# Mutating a minibinder against a DUF433 protein

A single tryptophan stands among the tyrosines and phenylalanines of this binding site, on a DUF433 domain-containing protein from an Anaerolineae bacterium. The binder is a 66-residue minibinder with four helices.

Target sequence: MSRETEYFSMTYIERKPNTTMYRVKGKGVTVAFLVDYIDDPEWPVARIAKAYGLTPAEIHAAWAFYYDHQAEIDEARRRNHEFYESLPSYREYFERKQRETNNEERSEER

Starting binder: MDKIIKKVLAFLFSRKPSSPEELFRDMFSKFDELGLTDTQSAKVLFIYFETIASKKLAKEFKEPIE

Co-folded model of the target and the binder:
């Protein structure tokens, strides 16, 4: 048998069926979210890892994946930004959702 | 990018709320404490529920209640 260079691959990034976001496998944190931390002097990798329950390998893998898919992920980030700027106050929406949940729990207890 | 949003997200990720009511209370209290705009608050809410919170809550956030 010939002696060949060994190649290794590791799977860090997933996208579940019928979804559009790339995520760290098993953690749910998106690649697009971690892109906002690239080159942030206040957020070295160790701080990101501690804050979000990630390993340095997962963070670097997310960034590596981003650089291989920049156009797609930057477009998604742009669309998300436009969406956030177009929305009315989320406070009223979530406070209404909270009241609806409390009422349902009260009804179920009876 | 937005340094205040990163601080808020890290804070929220460290919380262990025992109920959805406590979660939203923690969120809006922090938003008020740090003076987040509506756009900043919306971004925090979407990122939190899309990336790091229960998938059930993130789905409800994307879809209206019947």
């Amino acid at each position: 048998m010939s002696r060949e260079t060994e190649y290794f691959s590791m799977t860090y990034i997933e996208r579940k069926p019928n979804t559009t976001m790339y995520r760290v496998k098993g953690k749910g944190v998106t690649v697009a979210f971690l892109v906002d931390y690239i080159d942030d002097p206040e957020w070295p990798v160790a701080r990101i890892a501690k804050a979000y329950g990630l390993t340095p390998a997962e963070i670097h893998a997310a960034w590596a994946f981003y650089y291989d898919h920049q156009a797609e992920i930057d477009e998604a980030r742009r669309r998300n930004h436009e969406f956030y700027e177009s929305l009315p106050s989320y406070r009223e929406y979530f406070e209404r959702k909270q009241r609806e949940t409390n009422n349902e729990e009260r009804s179920e207890e009876r | 990018m937005d340094k205040i949003i990163k601080k808020v997200l890290a804070f929220l990720f460290s919380r262990k709320p025992s109920s959805p009511e406590e979660l939203f209370r923690d969120m809006f209290s922090k938003f008020d404490e740090l003076g987040l705009t509506d756009t900043q608050s919306a971004k925090v809410l979407f990122i939190y529920f899309e990336t790091i919170a229960s998938k059930k809550l993130a789905k409800e956030f994307k879809e209206p209640i019947e």

All structures and outcomes here come from a structural model, so they are plausible predictions that no experiment has checked. Each round mutates the running best, initially the starting binder, and is compared with it.

## Round 1: T51→N

Problem: What happens when binder helix 3 receives T51→N?

Solution: The mutant far outperforms the start in silico and becomes the running best. Threonine only packs against target T30. Asparagine hydrogen-bonds to that residue and its backbone, packs against target V29 and F33, and forms a backbone-to-backbone hydrogen bond with V29. Its amide appears well matched to this loop's polar groups.

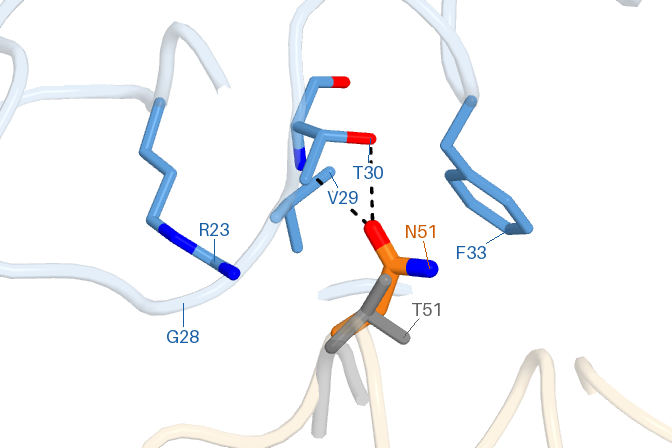
T51→N near target V29, T30 and F33, with the old side chain gray, the new one orange and target residues blue. Each close-up shows one of several predicted models, with close polar atoms joined by dashes; the description keeps to bonds found in a majority of the models.

## Round 2: F13→D

Problem: How does F13→D, in helix 1, fare?

Solution: It underperforms badly in silico, and the model cannot place the binder reliably. Phenylalanine packs against target Y52; a small, charged carboxylate is probably a poor substitute beside that ring.

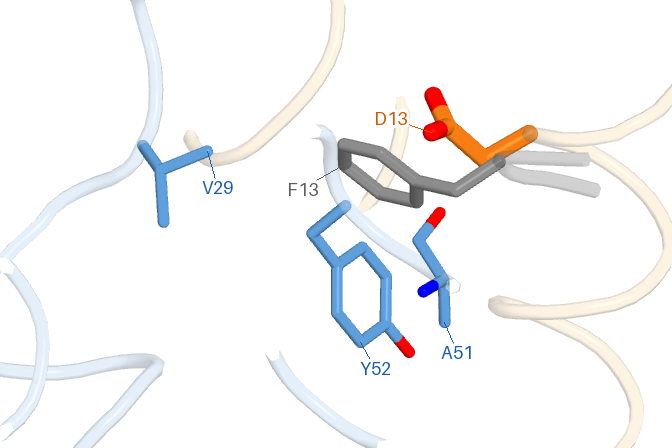
F13→D near target V29, A51 and Y52.

## Round 3: L45→M

Problem: What follows from L45→M in helix 3?

Solution: The designs perform about equally in silico, and leucine stays. Both hydrophobic side chains rest against target Y90, which seems to accept either shape.

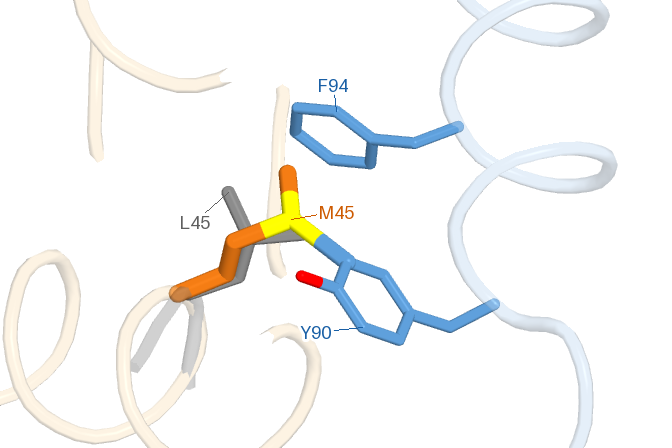
L45→M near target Y90 and F94.

## Round 4: A10→S and E63→K

Problem: What comes of pairing A10→S in helix 1 with E63→K in helix 4?

Solution: The pair underperforms in silico. Serine, like alanine, packs against target W43, while lysine loses glutamate's marginal contact with target K97. A hydroxyl against the indole or an added positive charge could be responsible.

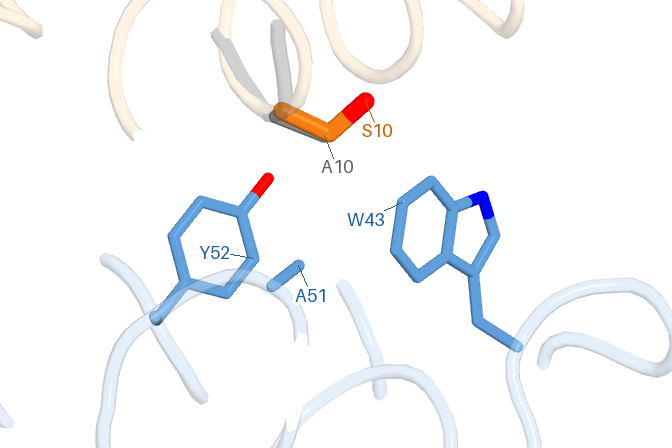
A10→S near target W43, A51 and Y52.

## Round 5: D32→E

Problem: What does lengthening an acid in helix 2, D32→E, do?

Solution: Performance in silico is essentially unchanged, so aspartate stays. Its salt bridge to target R91 disappears and glutamate finds no lasting partner, suggesting that the bridge is dispensable.

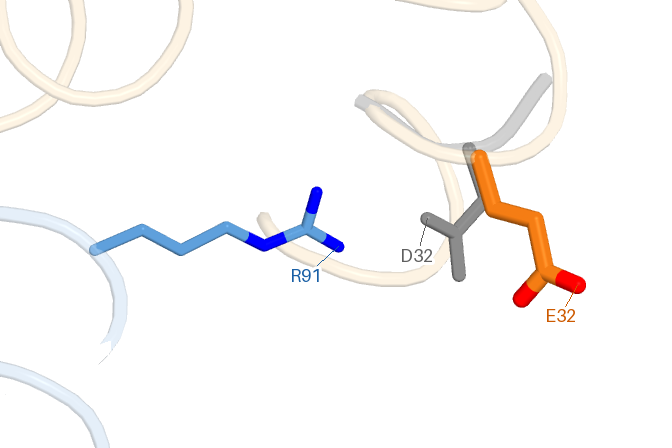
D32→E near target R91.

## Round 6: M1→F and P64→D

Problem: How does the binder respond to M1→F at its N-terminus and P64→D in helix 4?

Solution: It underperforms by a wide margin in silico. Phenylalanine keeps methionine's contacts with target F33 and D36 and adds Y37. Aspartate, unlike proline, packs against target Y93 and K97 and forms a salt bridge with K97. However, binder K6, L9 and K43 lose contacts with target D36, F33 and E85, respectively. Those losses may outweigh the gains, though neither mutation can be singled out.

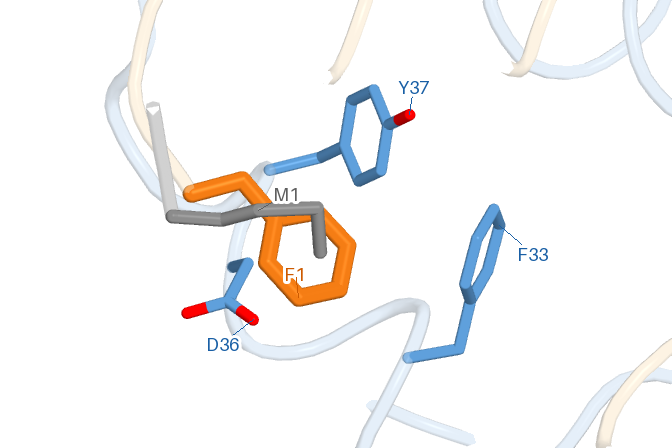
M1→F near target F33, D36 and Y37.

## Round 7: E50→A

Problem: What is the effect of E50→A in helix 3?

Solution: This mutant severely underperforms in silico, with no dependable binding arrangement. Glutamate takes part in a hydrogen bond with target R23 that involves the backbone. Removing a long, acidic side chain beside that arginine plausibly removes an anchor.

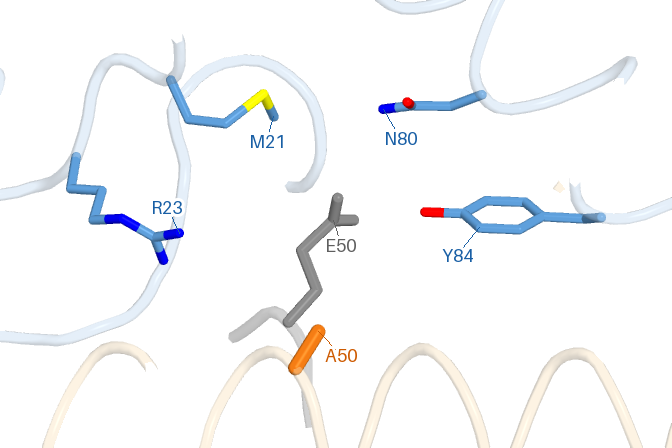
E50→A, laid onto the earlier design's pose, near target M21, R23, N80 and Y84.

## Round 8: D32→Q and K43→H

Problem: How do D32→Q in helix 2 and K43→H in helix 3 fare together?

Solution: They underperform in silico. Glutamine drops the salt bridge to target R91. Histidine keeps lysine's packing against target Y84 and adds a hydrogen bond, but loses the salt bridge to target E85; binder I47 also leaves Y84. Since round 5 tolerates losing the R91 bridge, suspicion falls on histidine, without proof.

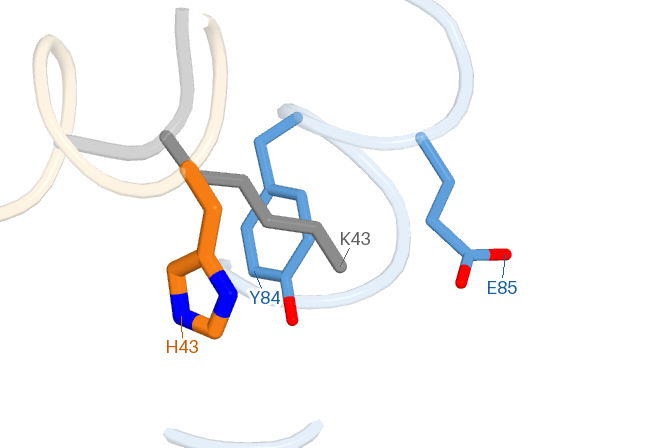
K43→H near target Y84 and E85.

## Round 9: F24→W and A42→W

Problem: What do two tryptophans, F24→W in helix 2 and A42→W in helix 3, bring?

Solution: The result underperforms in silico. Position 24 still packs against target F94. Position 42 extends from target L87 to Y90, Y93, F94 and the P88 backbone. Meanwhile binder L9, K43 and I47 lose contacts with target F33, E85 and Y84, respectively, so the added bulk may shift the binder.

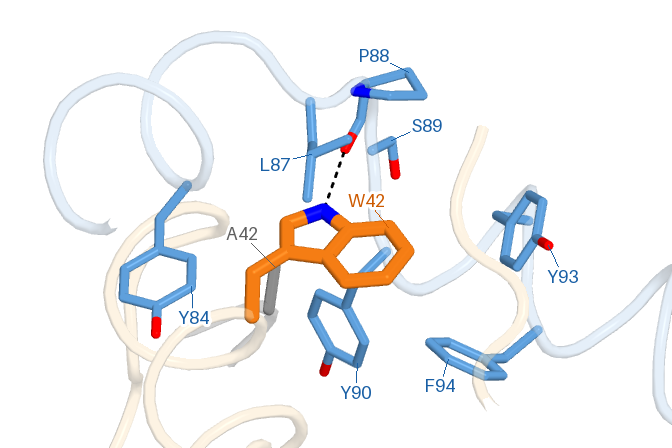
A42→W near target L87, P88, Y90, Y93 and F94.

## Round 10: K3→R

Problem: What about K3→R in helix 1?

Solution: It roughly ties with the running best in silico and is not kept. Arginine preserves lysine's positive charge, along with its packing and salt bridge to target E42.

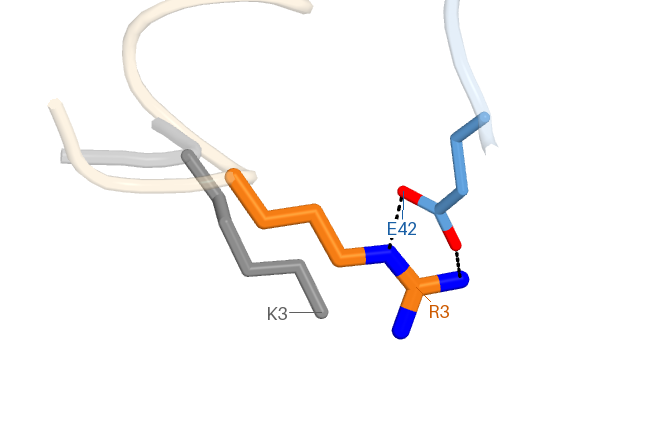
K3→R near target E42.

## Round 11: D26→L and P64→Y

Problem: What results from D26→L in helix 2 with P64→Y in helix 4?

Solution: This pair outperforms the running best in silico, and both mutations carry forward. Position 26 has no lasting target contact either way. Tyrosine packs against target K97 and makes a backbone-mediated hydrogen bond with it, where proline had no steady partner. Binder M1, F13 and F24 also gain target Y37, V29 and K97, respectively. A ring suits lysine's long hydrocarbon stem, but leucine might also help by favoring the helix.

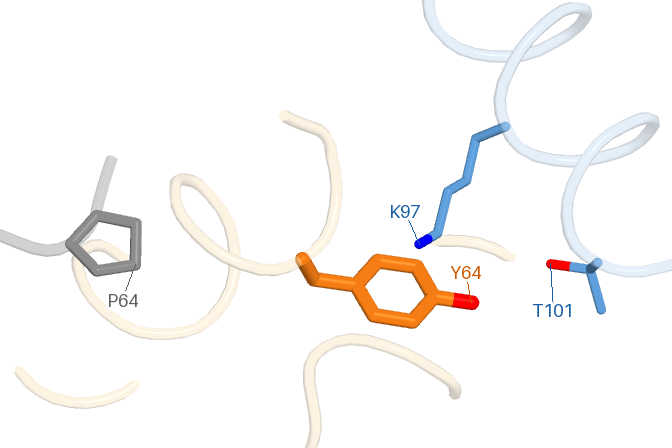
P64→Y near target K97 and T101, with the old binder laid onto the new pose.

## Round 12: K3→N

Problem: How does K3→N, in helix 1, compare?

Solution: Asparagine underperforms lysine in silico. It still packs against target E42 but trades the salt bridge for hydrogen bonds to target D40 and W43. Binder L9, F13 and I65 lose packing against target F33, V29 and K97, respectively, which may matter more than the charge.

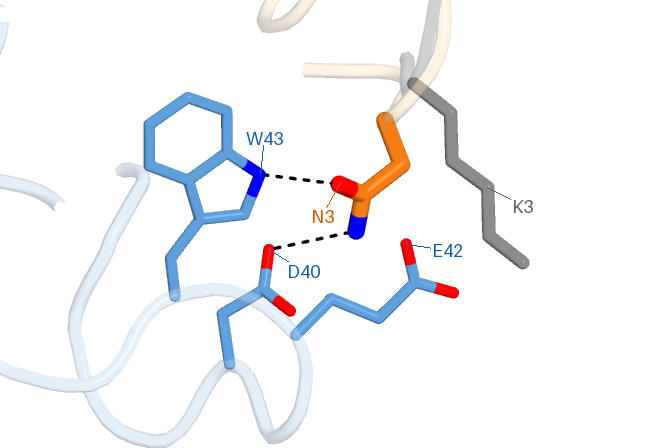
K3→N near target D40, E42 and W43.

## Round 13: F46→H and I65→L

Problem: What changes with F46→H in helix 3 and I65→L in helix 4?

Solution: The mutant stays about level in silico and is set aside. Histidine retains phenylalanine's packing against target F83 and Y84, suggesting that another flat ring can serve. Leucine keeps target Y93 but lets go of K97. The salt bridge to target R91 passes from binder D32 to D38.

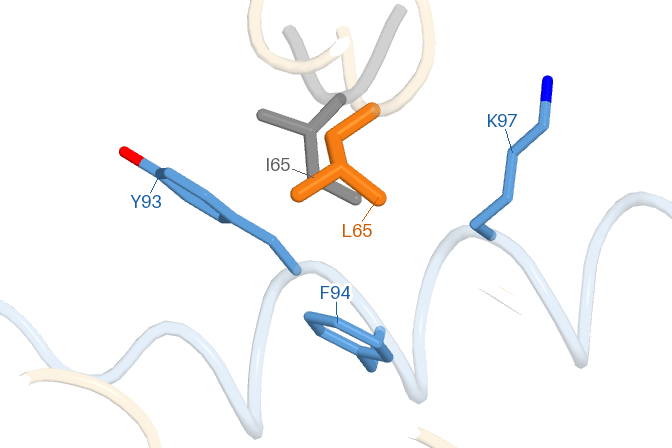
I65→L near target Y93, F94 and K97.

## Round 14: A42→M and N51→V

Problem: Where do A42→M and N51→V, both in helix 3, lead?

Solution: Together they greatly underperform in silico. Methionine only grazes target L87, whereas alanine packs against L87 and Y90. Valine keeps target V29 and F33 and gains a backbone-mediated hydrogen bond with R23, but loses the hydrogen bonds to target T30. That loss fits round 1, although methionine may share the blame.

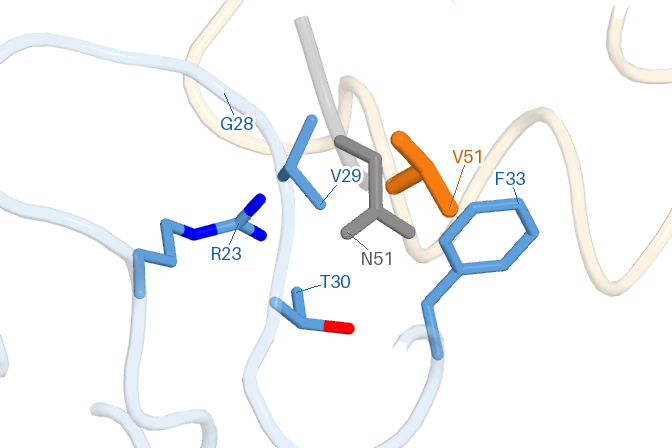
N51→V near target R23, V29, T30 and F33.

## Round 15: K6→W

Problem: What does K6→W do in helix 1?

Solution: In silico it underperforms drastically, leaving the binder's position uncertain. Lysine packs against target Y37 and W43, hydrogen-bonds to the D36 backbone and forms a salt bridge with D40. A bulky, neutral indole probably cannot reproduce that combination of slender stem and charged tip.

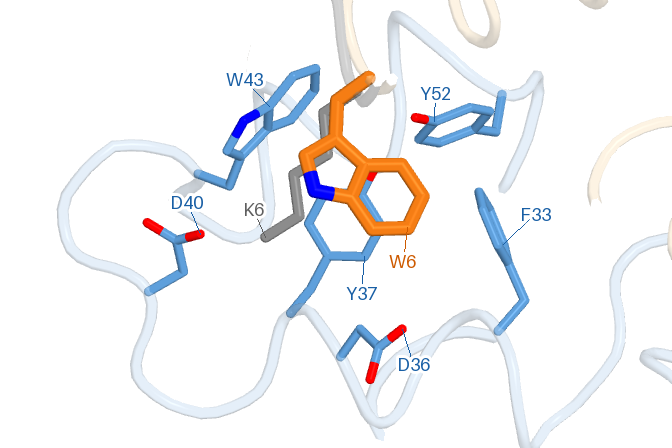
K6→W near target D36, Y37, D40 and W43.

## Round 16: M1→L and E50→D

Problem: How do M1→L at the N-terminus and E50→D in helix 3 perform?

Solution: They underperform heavily in silico. Leucine keeps target D36 but loses F33 and Y37. Aspartate retains the hydrogen bond with target R23 but not glutamate's salt bridge, perhaps because it is too short. This agrees with round 7, though either mutation could contribute.

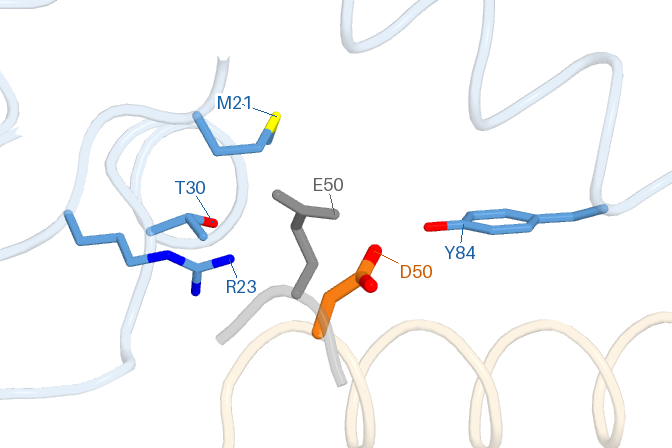
E50→D near target M21, R23, T30 and Y84.

## Round 17: K3→E and D32→S

Problem: What happens with K3→E in helix 1 and D32→S in helix 2?

Solution: The pair performs much like the running best in silico and is not adopted. Glutamate loses the salt bridge to target E42 and approaches the like-charged D40, but keeps E42 packing and hydrogen-bonds to target W43. Serine gives up target R91, which binder D38 picks up. Positive charge at position 3 thus seems optional, so charge alone does not explain round 12.

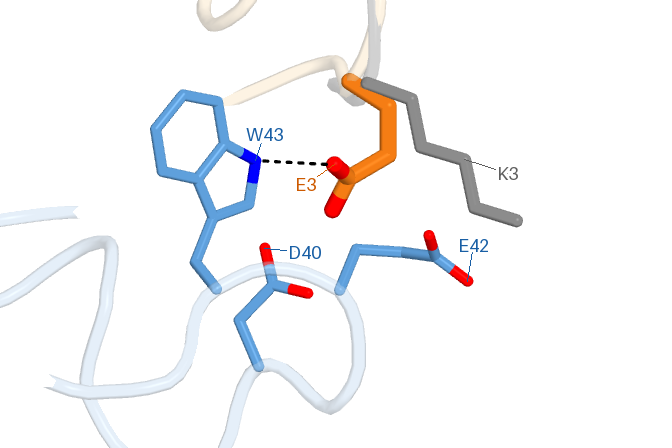
K3→E near target D40, E42 and W43.

## What this target wants

The overall best is the round 11 design, carrying T51→N, D26→L and P64→Y. It far outperforms the start in silico, and its interface is predicted with confidence.

Final binder: MDKIIKKVLAFLFSRKPSSPEELFRLMFSKFDELGLTDTQSAKVLFIYFENIASKKLAKEFKEYIE

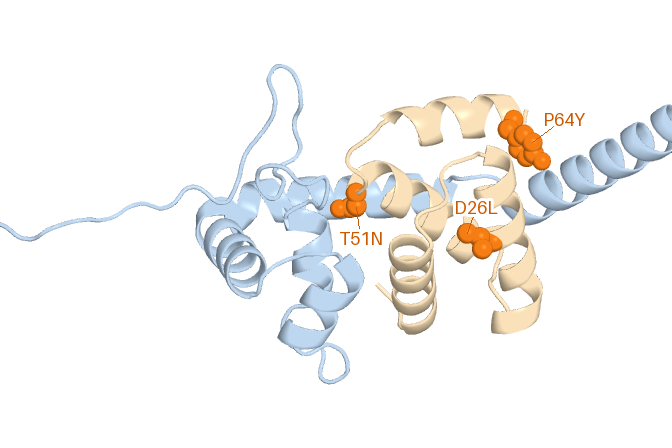
The final complex, with the target pale blue, the binder pale orange and side chains that differ from the start as orange spheres.

The predictions favor three polar anchors on the binder: asparagine at 51 for the loop around target T30, glutamate at 50 for target R23, and lysine at 6 for target D36, Y37, D40 and W43. They also favor binder F13 against target Y52, hydrophobic side chains at 24 and 45 and a ring at 46 against the target's aromatic surface. Tyrosine at 64, beside target K97, is favored in combination with leucine at 26.

Binder position 32 appears forgiving, and position 3 accepts long charged side chains more readily than asparagine. The predictions argue against an acid at 13, tryptophan at 6 and shortening E50. Less certainly, since these mutations come in pairs, they discourage enlarging A42 or replacing M1, A10 or K43. New local contacts offer little when established packing is lost elsewhere.